# Minibinder variants against an HTH marR-type domain-containing protein

The target is an HTH marR-type domain-containing protein from Pseudomonadota.

Target sequence: MFEHCLYFNTTALARAVEREWTAAYAPFGLTPPQGFVLRVVLRQPGVLNRELADTLGIARPTATRLVDGLIAKGLIERRPSAEDGREWNLFPTDAAQALAAPLQAASAKVARKLREHIGAEAFDETVKAIREVRTTLSD

Starting binder sequence: MNRDDARIVAEAVFDVFLREFRRQQPDGSEGDLRAFLASRLKDIFGDDEFEYYRPVFEELVARI

Modelled complex:
Amino acid sequence: MFEHCLYFNTTALARAVEREWTAAYAPFGLTPPQGFVLRVVLRQPGVLNRELADTLGIARPTATRLVDGLIAKGLIERRPSAEDGREWNLFPTDAAQALAAPLQAASAKVARKLREHIGAEAFDETVKAIREVRTTLSD
Amino acid sequence: MNRDDARIVAEAVFDVFLREFRRQQPDGSEGDLRAFLASRLKDIFGDDEFEYYRPVFEELVARI
């Protein structure tokens, strides 16, 4: 019915993709947004909350709530920024470091499953097209 | 959630939690260790799913 509507197709696709990552991250006790926050912090120890929000394309208060949840789980710590006393640098805990490789493997497995199901070329072109549109709409 | 994924997660964090326990409670008993591990599992998964992972941790403790 709404086959030409950008809003309908992107939100429907997001729900389908989120189910895949929900299943993949469930063994870690993480929602997909929490998992992606943790993956950024693991790759960029010391990242600021505003930088995290920018990387993920989310609002700063949203990033703060996700970080608070990960702190409660013992996976992230805050440390005061030496250059700016009003901001916090975000660091992974030892527990988060131990989960880094399994978490990356879980995401890679989903990506491989989807690529196989959709077809490698179609998958790559779809991700590229979505990334380009998303970047354009953010400008 | 499948059982193999639960084991992978439990094994990944077990050594970290054991080191933390020994640092915090160098004279702690095996019972103290089990309580510590239970608390850390509940932090990650919440109370509702703790019992799903507890048997894996009991097995890992037994290997010490």

All structures and effects on binding here are a prediction model's guesses, presumably reasonable but not measured.

## Helix 2 and the binder's N-terminus

Trial 1 makes the replacement D43P in the starting design, and it is predicted to be helpful. Binder D43, in helix 2, rests against target K73. Proline keeps that contact, and the neighbouring binder residue I44, which already has a backbone hydrogen bond to K73, now settles against it too. The gain may come from removing a negative charge or from a small adjustment of the backbone. This variant becomes the current lead.

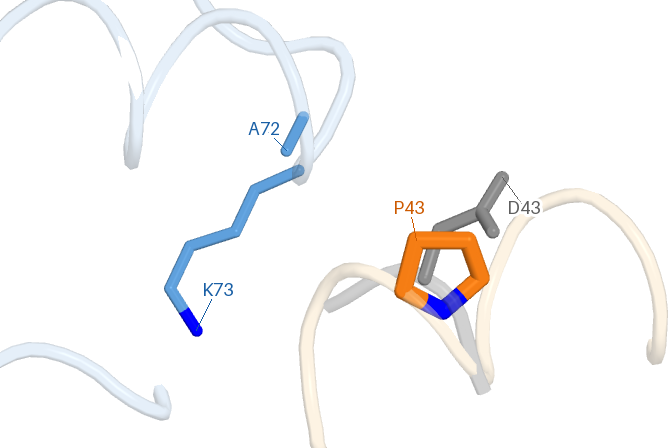
D43P beside target A72 and K73, with the old side chain in gray, the new one in orange and the target's residues in blue. These views use one predicted model apiece and draw its polar contacts as dashes; the discussion ignores those that don't recur across predictions.

Trial 2, P43A, is predicted to be harmless but brings no gain, so the current lead keeps its proline. Alanine lies against target K73 just as proline does. Since a plain methyl group does about as well, the benefit of replacing aspartate probably does not depend on proline's rigid ring.

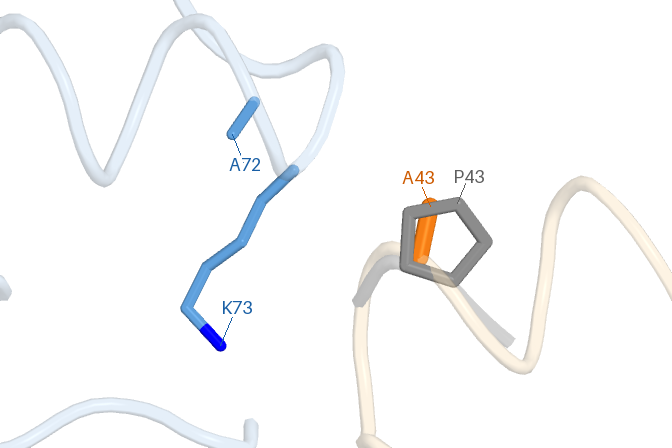
P43A shown with target A72 and K73.

In trial 3, D4E leaves predicted binding about the same and is not carried forward. Binder position 4 is in helix 1, and neither aspartate nor glutamate holds a lasting contact with the target there. The replacement keeps the charge and lengthens the side chain at a place where the target seems indifferent to it.

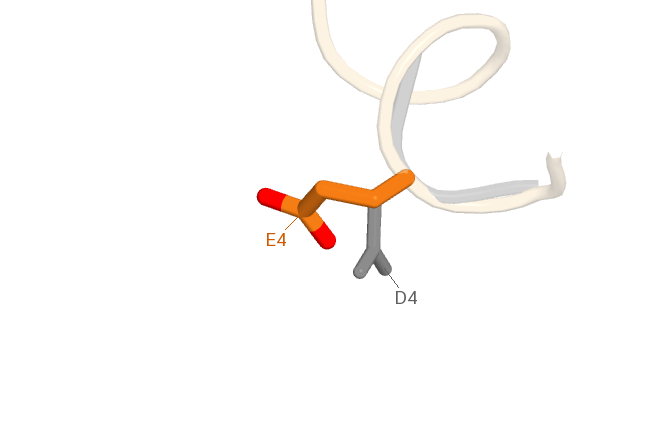
D4E on the binder, with no target residue near enough to be drawn.

The M1Y variant of trial 4 is predicted to bind about as well as the current lead, which stays unchanged. Binder M1, in the loop ahead of helix 1, leans on target P27. Tyrosine preserves this contact and also reaches target A26. An aromatic ring is a reasonable partner for proline, but touching more of the target brings no evident advantage here.

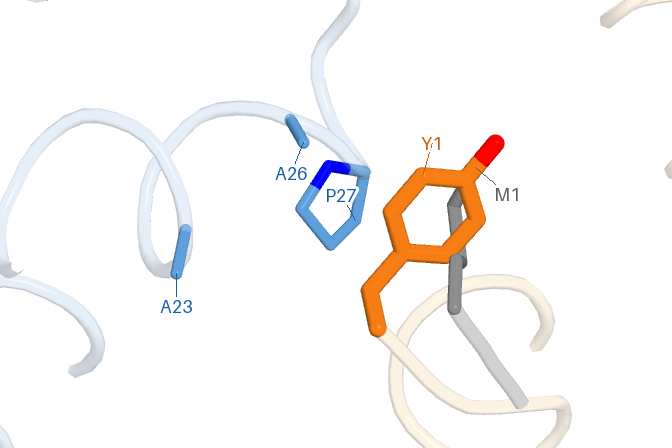
M1Y next to target A23, A26 and P27.

## The helix 1 face and binder position 45

Trial 5 introduces V9W, which gives a poorer predicted binder and is set aside. Binder V9, in helix 1, nestles against target P27 and F28, a nonpolar patch well matched to valine. With tryptophan, the binder has no dependable placement on the target, so its new contacts cannot be read. The likely difficulty is that the indole ring needs more room than the site offers.

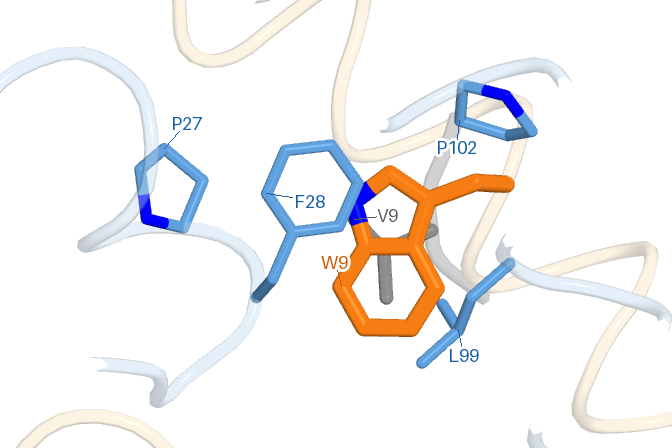
V9W among target P27, F28, L99 and P102.

A12Y, in trial 6, is predicted to be very harmful, and alanine stays. Binder A12 lies about a turn further along helix 1 and only grazes target A98, L99 and P102. The tyrosine variant yields no trustworthy arrangement of the complex. Light contact need not mean spare room: alanine may be what lets this helix lie close to the target, where a large ring would hold it away.

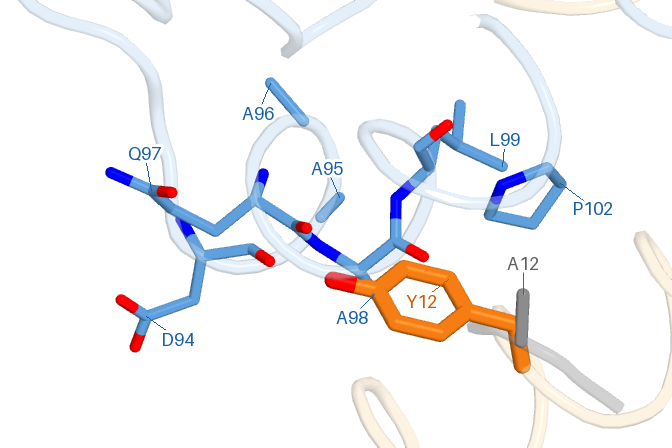
A12Y laid onto the earlier design's pose, near target A95, A98, L99 and P102.

Trial 7 makes the replacement F45V, and the result is a far better predicted binder. Binder F45, in helix 2, sits against target F28 in the starting design, but in the current lead it only brushes target P27. Valine makes light contact with target P27, F28 and G29, while binder P43 eases away from target K73.

These small contact changes do not fully explain so large a gain. One reading is that phenylalanine is too bulky for the spot and that a compact nonpolar side chain lets the binder seat more comfortably. The current lead now carries D43P and F45V.

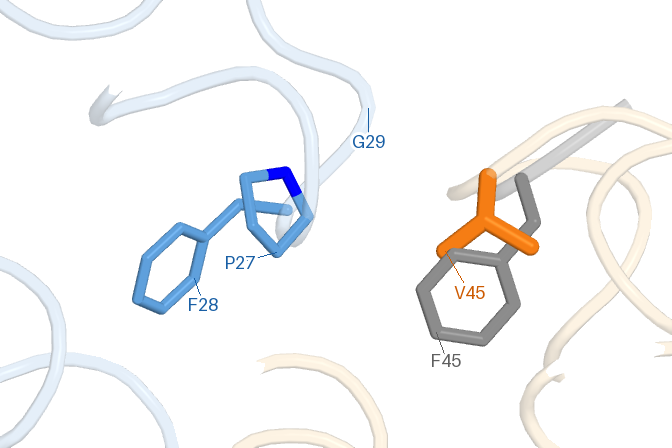
F45V facing target P27, F28 and G29.

With V45P in trial 8, the binder is predicted to bind far worse, so valine is retained. Valine's light touch on target P27, F28 and G29 gives way to a complex whose geometry is uncertain. Proline is also compact, but it has no backbone NH to donate a hydrogen bond and it restricts the chain's shape. It may distort helix 2 just beside binder I44 and its backbone hydrogen bond to target K73.

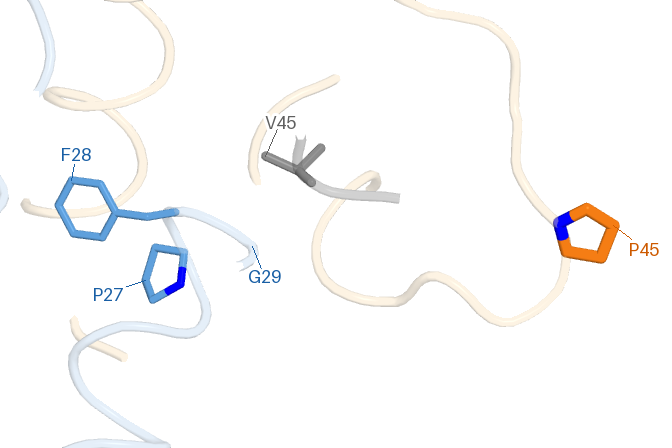
V45P superimposed on the earlier design's pose, with target P27, F28 and G29.

## Contacts around target P27, K73 and P102

Trial 9, M1I, produces a much poorer predicted binder and is not kept. Methionine lies against target P27, whereas with isoleucine the binder cannot be placed reliably. The contacts do not explain the size of this loss. Tyrosine is tolerated here in an earlier lead, so bulk alone is an unlikely cause; isoleucine's branching close to the backbone is one tentative possibility.

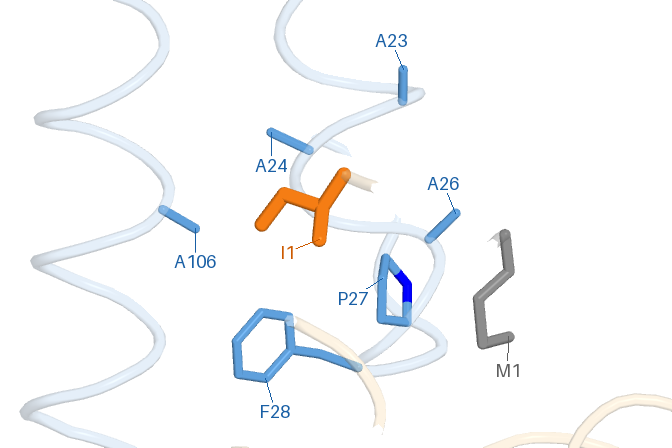
M1I laid onto the earlier design's pose, with nearby target residues including A26, P27 and F28.

In trial 10, V9D is predicted to be very harmful, and the current lead stands. Valine covers target P27 and F28, while the aspartate variant has no well-defined position on the target. Aspartate is close to valine in size, which points to chemistry as the problem. Burying a carboxylate against nonpolar rings would strip it of water without supplying a partner for its charge.

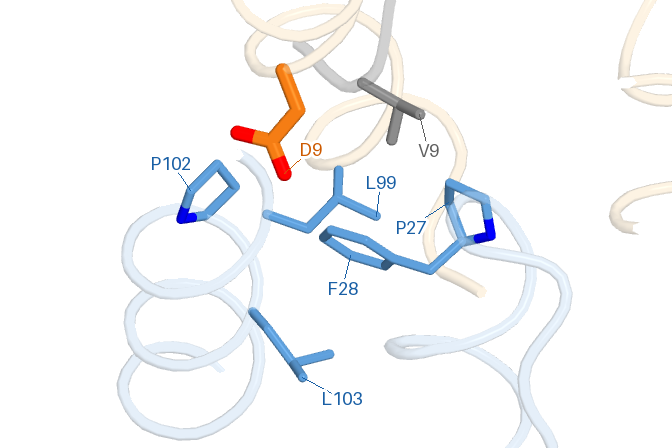
V9D overlaid on the earlier design's pose, among target P27, F28, L99, P102 and L103.

Trial 11 makes the replacement P43E, and the variant is predicted to bind far worse, so it is dropped. In the current lead, binder P43 only skims target A72 and K73. With glutamate, the modelled complex is too uncertain to assign contacts. A nearby lysine might seem to invite an acid, yet both aspartate and glutamate fare worse than proline here. A negative charge may sit poorly near the target's backbone carbonyl oxygens at this spot.

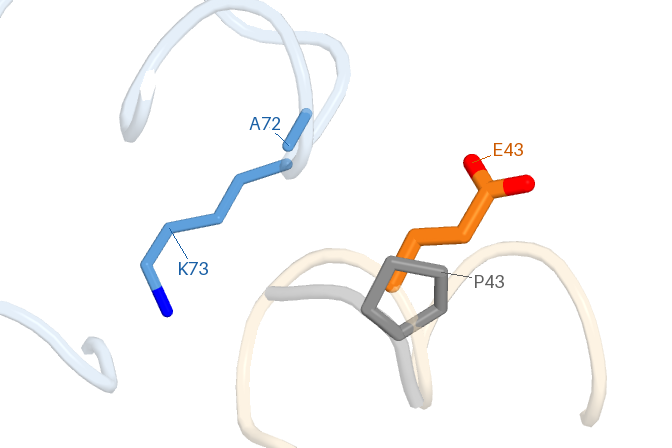
P43E alongside target A72 and K73.

I8K, the replacement in trial 12, makes a much poorer predicted binder and is not adopted. Binder I8, in helix 1, presses against the ring of target P102, while lysine finds no consistent partner. Binder E20 also comes close to target D94, bringing like charges together. The lost nonpolar contact and this repulsion may both contribute, and the trial does not separate them.

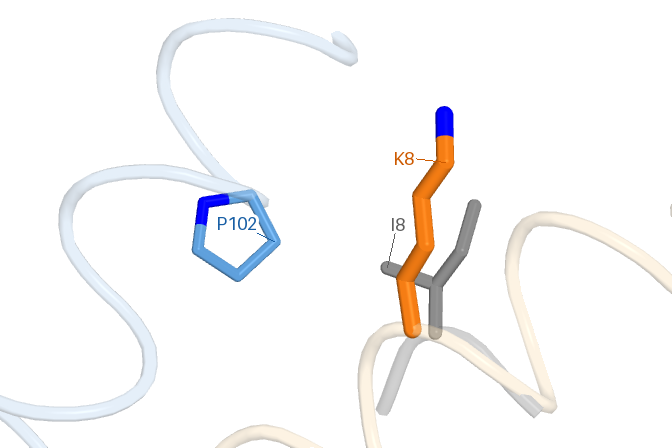
I8K shown with target P102.

Trial 13 tries V9L, which is predicted to be very harmful, so valine remains. Where valine meets target P27 and F28, leucine meets F28 and L99. Other contacts move too: binder I8 leaves target P102 for F28, and binder I44 loses its contact with target L75. Leucine is nonpolar and only one carbon larger than valine, yet its different reach appears to disturb the fit of both helix 1 and helix 2.

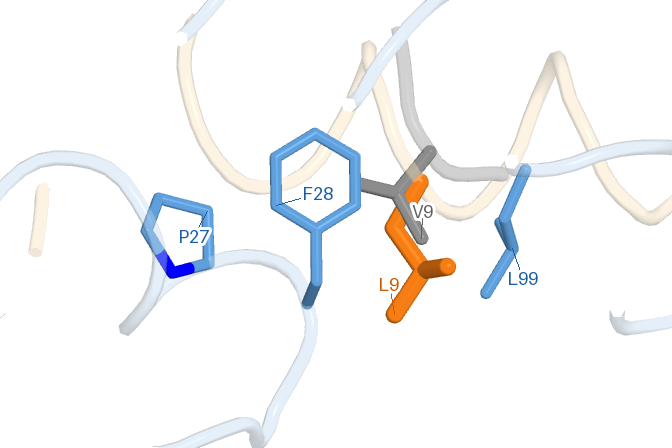
V9L beside target P27, F28 and L99.

The V9F variant of trial 14 is predicted to bind far worse, and the current lead is unchanged. Valine's fit against target P27 and F28 is replaced by an unreliable placement of the whole binder. Phenylalanine could in principle pair with the ring of target F28. Taken with tryptophan, leucine and aspartate, however, the result suggests that this site needs a side chain that is both small and nonpolar.

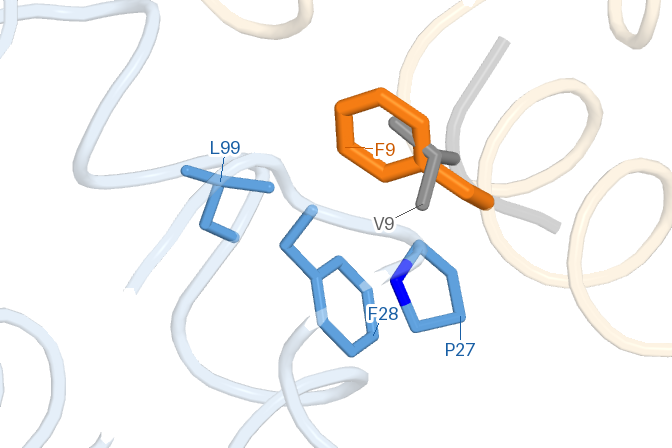
V9F with target P27, F28 and L99 around it.

## The target surfaces near A72 and D94

In trial 15, P43N gives a better predicted binder. Proline makes only glancing contact with target A72 and K73, whereas asparagine forms a hydrogen bond to the backbone of A72 and rests against K73. Elsewhere, binder V45 closes onto target G29, and binder V16 takes up a contact with target A95 as binder F17 loses it.

Asparagine has nearly the shape of aspartate, but its neutral amide can donate a hydrogen bond to a backbone carbonyl, which a carboxylate cannot. That would fit the whole series at position 43: acids fare poorly, proline and alanine are acceptable, and a neutral donor does better. The current lead now carries N43 and V45.

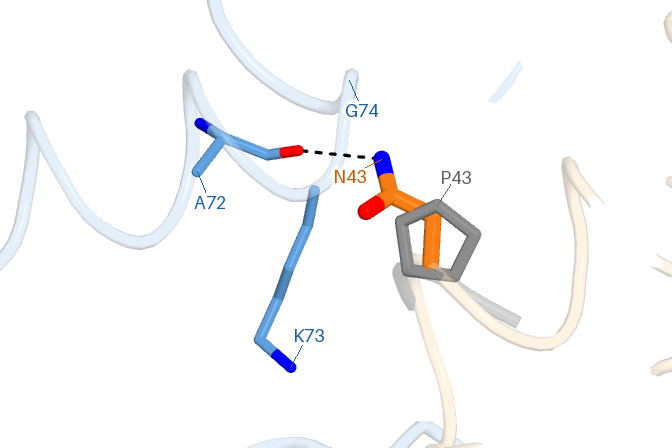
P43N next to target A72, K73 and G74.

Trial 16, V16Y, is predicted to be very harmful and is not carried forward. Binder V16, in helix 1, lies against target D94 and A95. With tyrosine, no credible placement of the binder emerges. As at binder positions 9 and 12, a large ring probably crowds a face of the helix that runs close to the target.

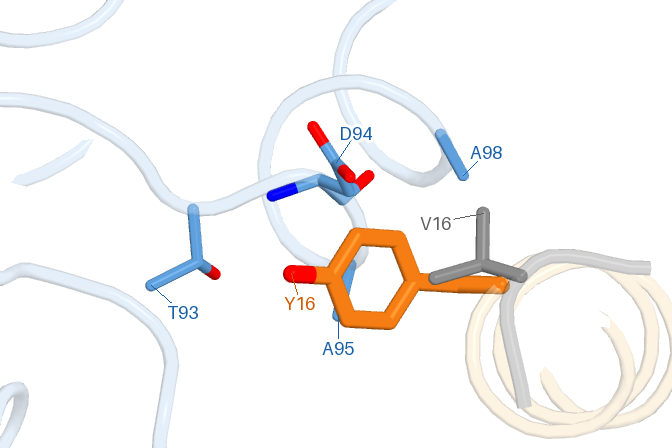
V16Y laid onto the earlier design's pose, near target T93, D94, A95 and A98.

## The interface as a whole

The best design overall is the variant from trial 15. It differs from the starting design by D43N and F45V and is predicted to bind far better, with a confidently modelled interface.

Final binder sequence: MNRDDARIVAEAVFDVFLREFRRQQPDGSEGDLRAFLASRLKNIVGDDEFEYYRPVFEELVARI

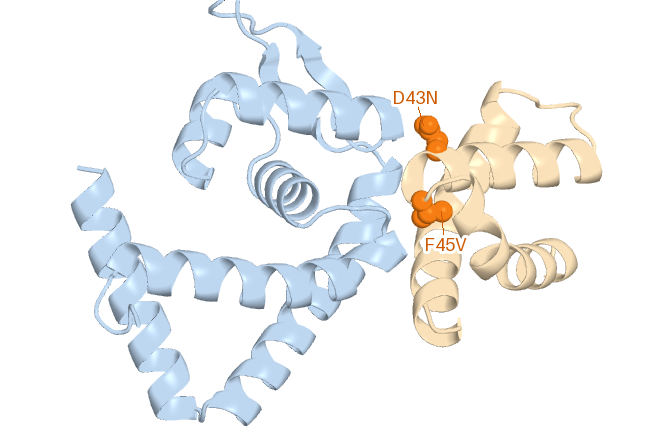
The whole final complex, with the target in pale blue, the binder in pale orange and the side chains that differ from the start as orange spheres.

The predictions favor a closely fitted nonpolar face on binder helix 1, with I8 against target P102, V9 against target P27 and F28, V13 against target L99, and V16 against target D94 and A95. Valine is preferred to every alternative tried at position 9, and positions 12 and 16 appear to need compact side chains as well. Binder M1 and D5 also lie against target P27, and binder Y53, in helix 3, forms a hydrogen bond to its backbone. The roles of binder D5, V13, I44 and Y53 rest on modelled contacts alone, since no trial varies them.

On binder helix 2, the predictions favor a neutral hydrogen-bond donor, asparagine, at position 43 to meet the backbone of target A72. They also favor a compact nonpolar residue, valine, at position 45 against target G29. Between these, binder I44 touches target K73 and L75 and keeps its backbone hydrogen bond to K73.

The changes to avoid in the binder, by these predictions, are aromatic bulk at positions 9, 12, 16 and 45, even the modest step up to leucine at 9, lysine at 8, acids at 9 or 43, proline at 45 and isoleucine at 1. As modelled, this target favors snug nonpolar side chains backed by hydrogen bonds to its backbone.